Design review of a minibinder against an Imm45 family immunity protein

The target was an Imm45 family immunity protein from Acinetobacter.

Target sequence: MNWSKLVDNPNIRIQRGMLFKFEKKYPFKEEVIMMTCEEGFNPFGLGLISLTGAQAGDNMYTLFPNEATRNGLMSKSLIENWNEWVYPNCNINEVMIHEGLSAHEL

Starting binder sequence: MDKVMRIYYMAVDLIEEKVDDDLYFKVKEEGMSFKAFRNIVREKVFDELYEKVKDEITKEELYEIIDIAAFEVHRFIR

In silico complex, binder last:
């Protein structure tokens, strides 16, 4: 499995288990990995959990708006709204996406 | 203690203090965007926080810290 730039994948559906890697800039300068997660009893509920850093394994880091996920969240929408939904002041061209881990890759 | 982390936690604390019930309601129930929230928060906290930390940080660096602190508070409320 390979990381690729999110901006190079504007026409894919964002699905649970997909990973995003980006650098938190000033003030923390920390590379983080987050995973797409479903919200329990909400069929449109989709968001991110942190896999690394101080918030790793905590509750849902952020939840995408239901209107963005109602008919499936497209990566173009996430690209356009990254600084509002995920983390401000990111360089979107540095955000990486991965299709997700599988057990045999460990 | 890292200076930037200390100032960040000061910013979070001050922002939480300045979020009154009306602002909380606008974020939680009316869906106020992060950008709108951030602009309000900057206006409410910058001068007070800068007076405390101006010998340690530039105005530009403080605005960046305030933005990240505002994002954390907004994300927690929404």

All structures and binding outcomes described here were predicted by computation rather than measured.

1. The first variant carried V4I, at a position in binder helix 1 that rested against the target's P27. The prediction was essentially unchanged, and the starting sequence remained the working design. Isoleucine met the same proline, so its extra methyl group apparently added little.

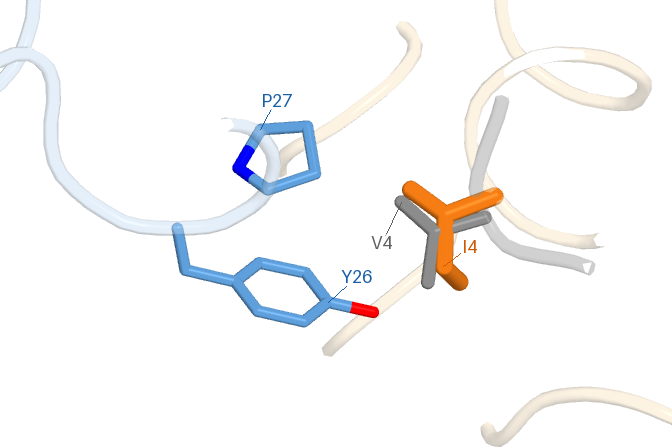
V4I, with the old side chain in gray, the new one in orange and target residues Y26 and P27 in blue. Each close-up shows one of several predicted models, with close polar atoms joined by dashes; a bond that most other predictions lack is treated as absent in the text.

2. E72Q removed the charge from a helix 4 residue that had no consistent contact with the target. It came out level in the prediction and was not kept. The glutamine formed a hydrogen bond to target Q55, which may only have replaced similar bonds with water.

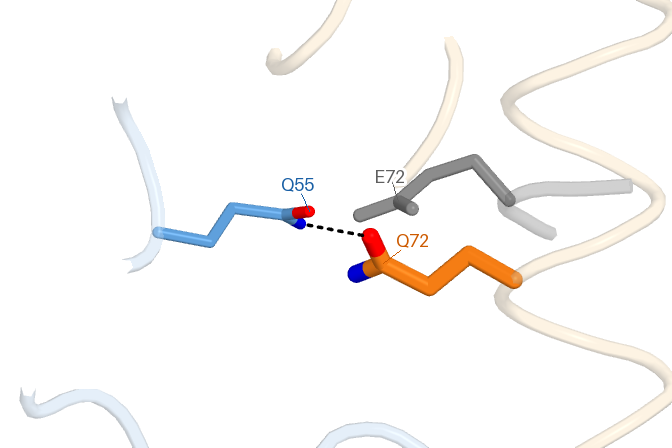
E72Q beside target Q55.

3. R75V/R78L changed two arginines near the binder's C terminus. R75 had lain against target Y61 and hydrogen-bonded to its backbone, while R78 had hydrogen-bonded to target T62. The pair was expected to hurt binding and was dropped. The binder could no longer be placed reliably on the target. Neither new side chain can form hydrogen bonds, a plausible cause, although the two mutations were not separated.

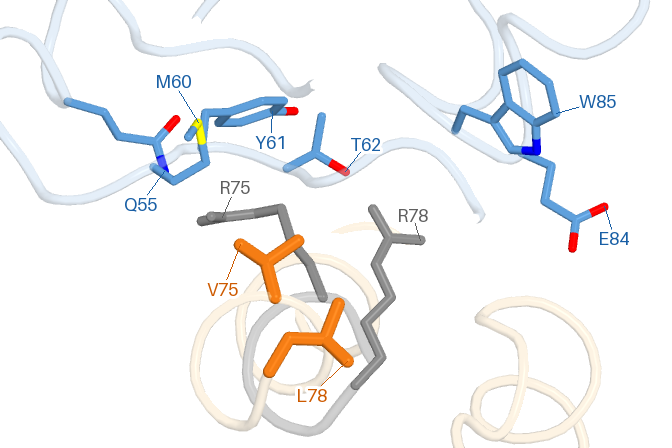
R75V/R78L with nearby target residues, including Y61, T62 and W85.

4. R75Q put a neutral, polar side chain in place of the arginine touching target Y61. Predicted binding held steady, and the working design stayed as it was. Glutamine preserved the bond to the Y61 backbone and added one to target T62, while binder D67 gained a hydrogen bond to target N89. The positive charge at position 75 therefore seemed dispensable when hydrogen bonding was retained.

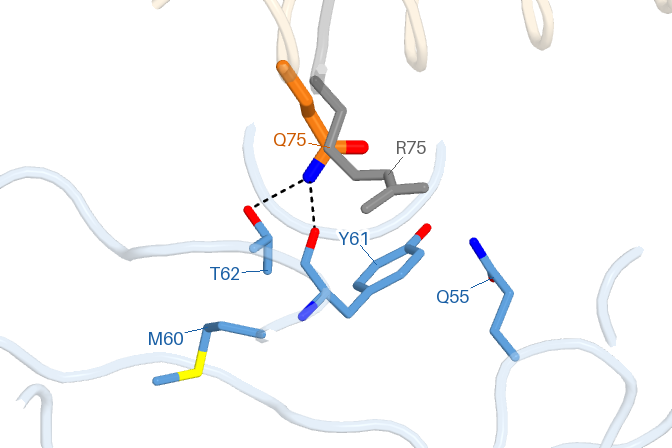
R75Q among target residues Q55, M60, Y61 and T62.

5. F71R replaced a helix 4 phenylalanine that nestled against target W85, V86, Y87 and P88. The result was a large predicted loss, and F71 was retained. No dependable binding arrangement emerged. A flexible, charged side chain was probably a poor substitute for a flat ring on this largely nonpolar stretch.

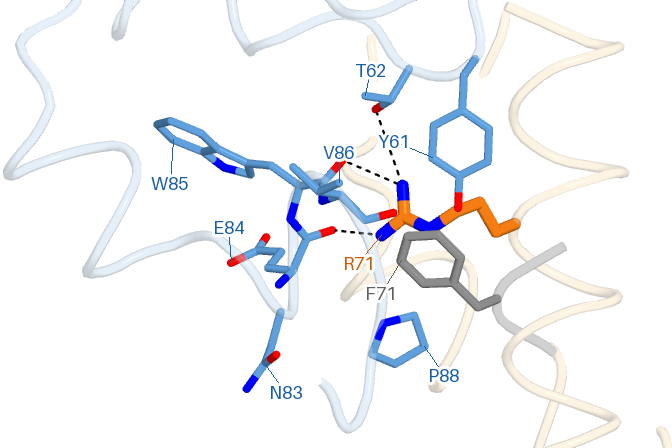
F71R and its target surroundings, including W85, V86 and P88.

6. S33T altered a binder loop residue, just before helix 3, that only grazed target E84. The variant came out ahead in the prediction and became the working design. Threonine packed against E84, suggesting that its added methyl group filled a small gap without sacrificing the hydroxyl.

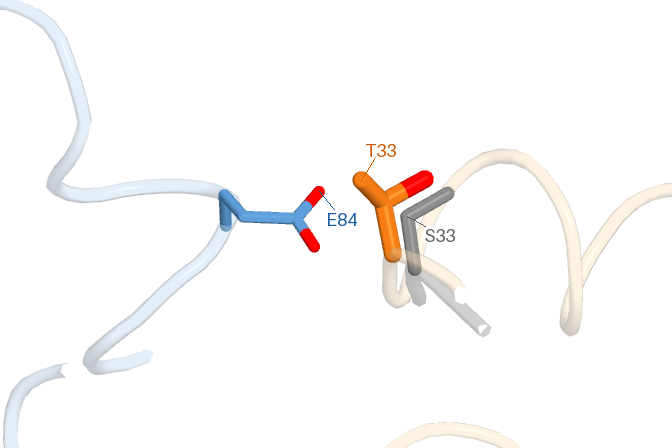
S33T next to target E84.

7. F71D put aspartate in place of the ring lying along target W85 to P88. It was expected to hurt badly and was discarded. The binder's position became uncertain, as it had with arginine. Aspartate is short and costly to strip of water, so it likely could neither cover this surface nor tolerate burial there.

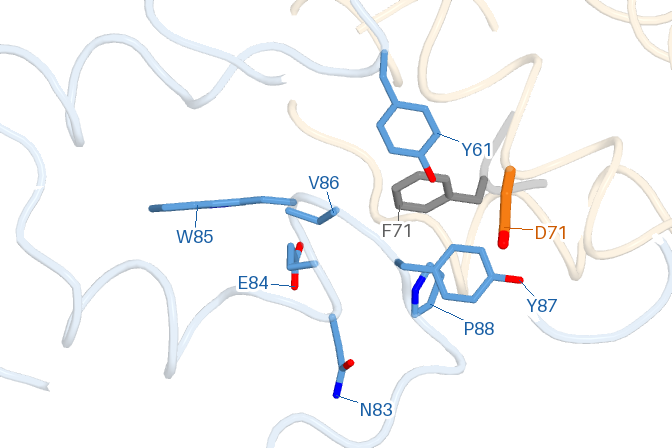
F71D facing the target segment from N83 to P88, with Y61 also drawn.

8. F34L/R75T changed two separate contact sites. F34, in helix 3, had touched target P88 and hydrogen-bonded through its backbone to target E84, while R75 lay against target Y61 and T62 and bonded to the Y61 backbone. The variant fell far behind in the prediction and was set aside. The modelled complex was unreliable. Leucine may have fitted the proline less well, and threonine may have been too short to bond as arginine and glutamine did, but neither mutation was tested alone.

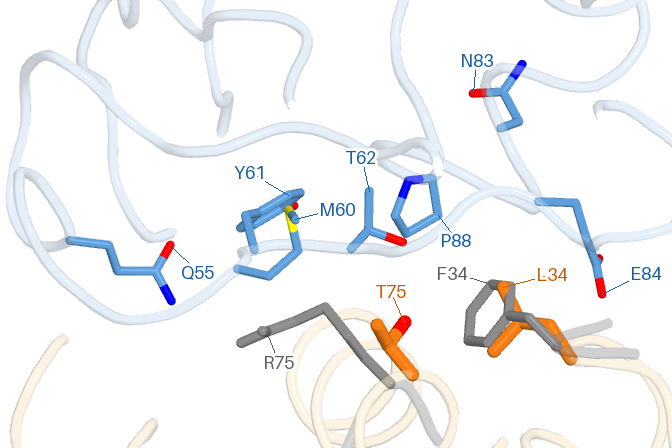
F34L/R75T with target residues including Y61, T62, E84 and P88.

9. E61K/F71Y reversed the charge of a helix 4 residue touching target Y26 and added a hydroxyl to the ring on target W85 to P88. This brought a predicted loss, and neither mutation was kept. K61 still touched Y26. Y71 packed against target Y61, V86 and P88 and hydrogen-bonded to the backbone of W85 and V86, but no longer packed with W85 or Y87. The new bonds may not have repaid the cost of burying a hydroxyl, though the charge reversal could also have been responsible.

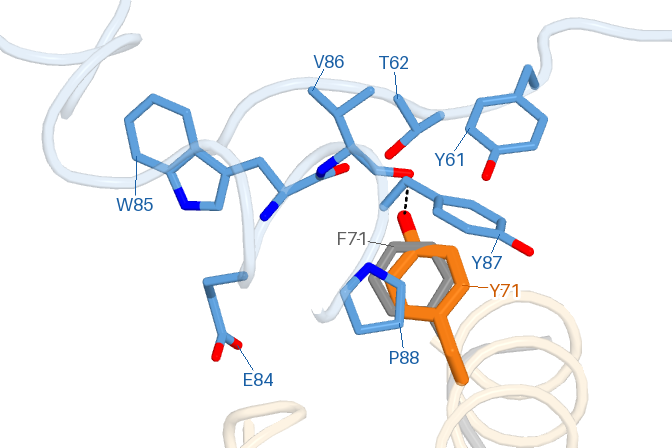
F71Y among target residues including Y61, W85, V86 and P88.

10. V4I/E64Q combined the earlier mutation beside target P27 with one at a helix 4 glutamate that leaned on target Y26. Together they gave a predicted gain and entered the working design. Both residues kept their partners, so the contacts offered no clear explanation. Since V4I had been neutral in the starting design, removing the charge at position 64 may have mattered, alone or together with the larger isoleucine.

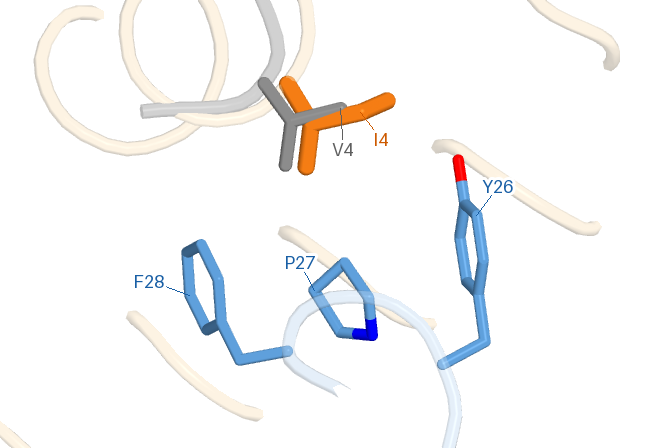
V4I against target Y26, P27 and F28.

11. Y9N/E29N/T58N placed asparagine in helix 1, helix 2 and a loop of the binder, at positions with no persistent target contact. The combination was expected to help and was carried forward. None of the asparagines engaged the target either. Any benefit was presumably indirect and could not be assigned to one mutation.

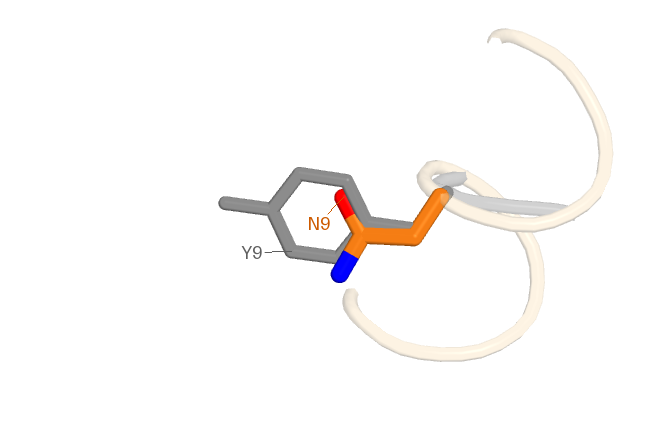
Y9N, with no target residue close enough to be drawn.

12. I4F/Y8I/E61L changed the binder residues around one target loop, where I4 touched Y26, P27 and F28, Y8 touched F28, and E61 touched Y26. A large predicted loss followed, leaving the working design unchanged. The binder had no trustworthy placement. Phenylalanine might have crowded the loop, or losing Y8 might have removed useful aromatic packing, but the individual effects, including that of E61L, were unresolved.

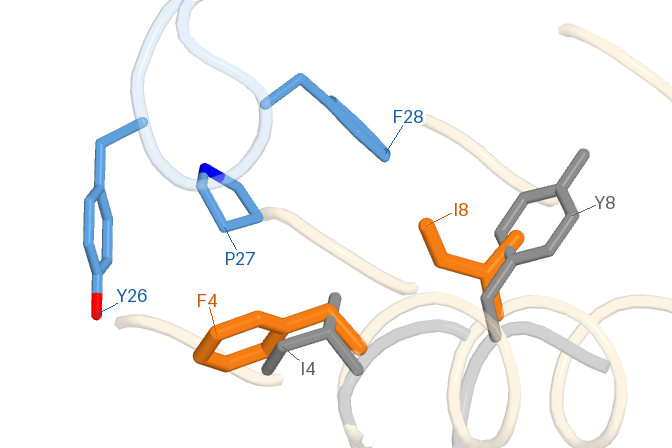
I4F/Y8I alongside target Y26, P27 and F28.

13. R42Y exchanged a helix 3 arginine that made no lasting contact with the target. It came out ahead in the prediction and was adopted. The tyrosine also stayed off the target, but binder D67 gained a hydrogen bond to target N89. That bond had appeared without benefit in variant 4, so it was at best a partial explanation.

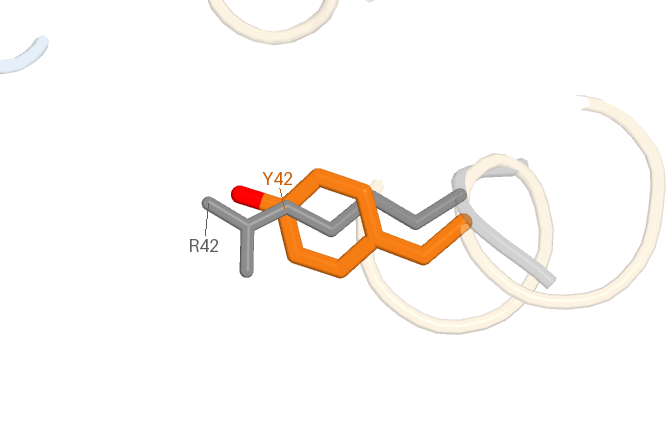
R42Y, with no target residue near enough to appear.

14. F34P put proline at the residue that touched target P88 and bonded through its backbone to target E84. It was expected to hurt severely and was rejected. Proline touched E84 but lost both the hydrogen bond and the P88 contact. The backbone bond from binder K35 to E84 also disappeared, as did the packing of binder I4 on target F28 and binder F71 on target W85. Proline lacks both a backbone NH and an aromatic ring, and the local disruption probably shifted the wider interface.

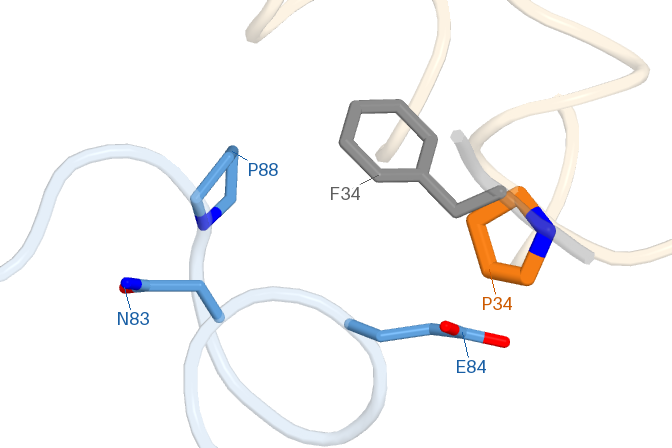
F34P near target N83, E84 and P88.

15. M1S/M5Q replaced two binder methionines with polar residues. M1 had no regular target partner, whereas M5, in helix 1, lay against target F28. The pair produced a predicted gain and joined the working design. S1 remained free of the target, Q5 still touched F28, and binder I68 lost its F28 contact. These contacts did not account for the gain, although polar residues may have better suited an exposed helix end.

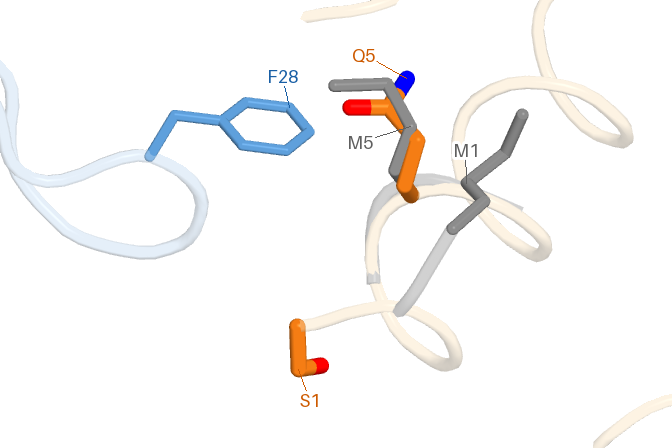
M1S/M5Q with target F28.

16. E61L/F71L introduced leucine at the binder positions touching target Y26 and target W85 to P88, respectively. The variant came out far behind in the prediction and was not taken forward. Its docking was uncertain. Given the other position 71 variants, a nonpolar side chain without a ring may have been insufficient. However, E61L was also present in the heavy loss of variant 12 and was never tested alone.

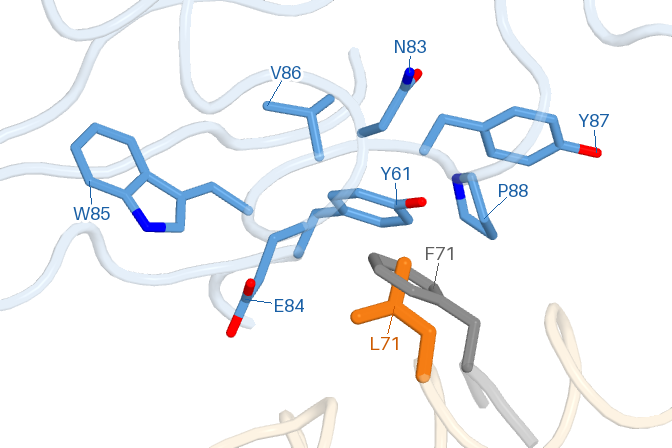
F71L with target Y61 and the segment from N83 to P88.

The best design overall was variant 15, which carried M1S/V4I/M5Q/Y9N/E29N/S33T/R42Y/T58N/E64Q. It came out far ahead of the starting design in the prediction, with a confidently modelled interface.

Final binder sequence: SDKIQRIYNMAVDLIEEKVDDDLYFKVKNEGMTFKAFRNIVYEKVFDELYEKVKDEINKEELYQIIDIAAFEVHRFIR

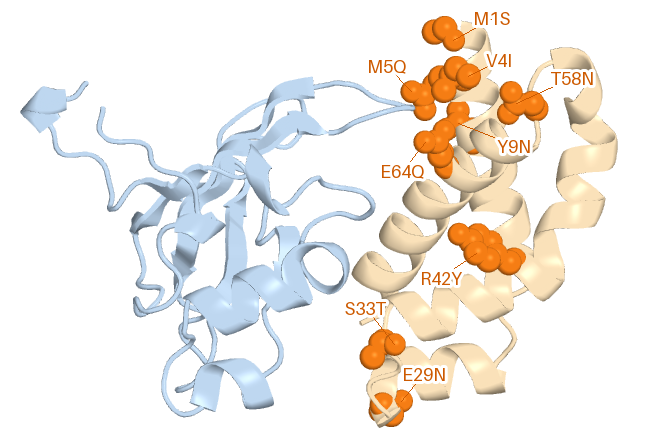
The final complex, with the target in pale blue, the binder in pale orange and side chains that differ from the start as orange spheres.

The predictions favored a binder that covered target W85 to P88 with nonpolar side chains: phenylalanine at binder positions 71 and 34, accompanied by I68. Target E84 was held by the backbone of binder F34 and K35, with threonine preferred to serine at position 33. The target's Y26 to F28 loop was met by aliphatic I4 and I65, aromatic Y8 and polar Q5, E61 and Q64. Near target Y61 and T62, long hydrogen-bonding side chains appeared suitable, with arginine or glutamine at binder position 75 and arginine at 78. Some predicted gains also came from positions outside the interface.

The predictions argued most clearly against either charge at binder position 71 and proline at 34. On weaker evidence from combined mutations, they also disfavored tyrosine or leucine at 71, leucine at 34, short or nonpolar side chains at 75 and 78, a bulky ring at 4, and replacing Y8 or E61.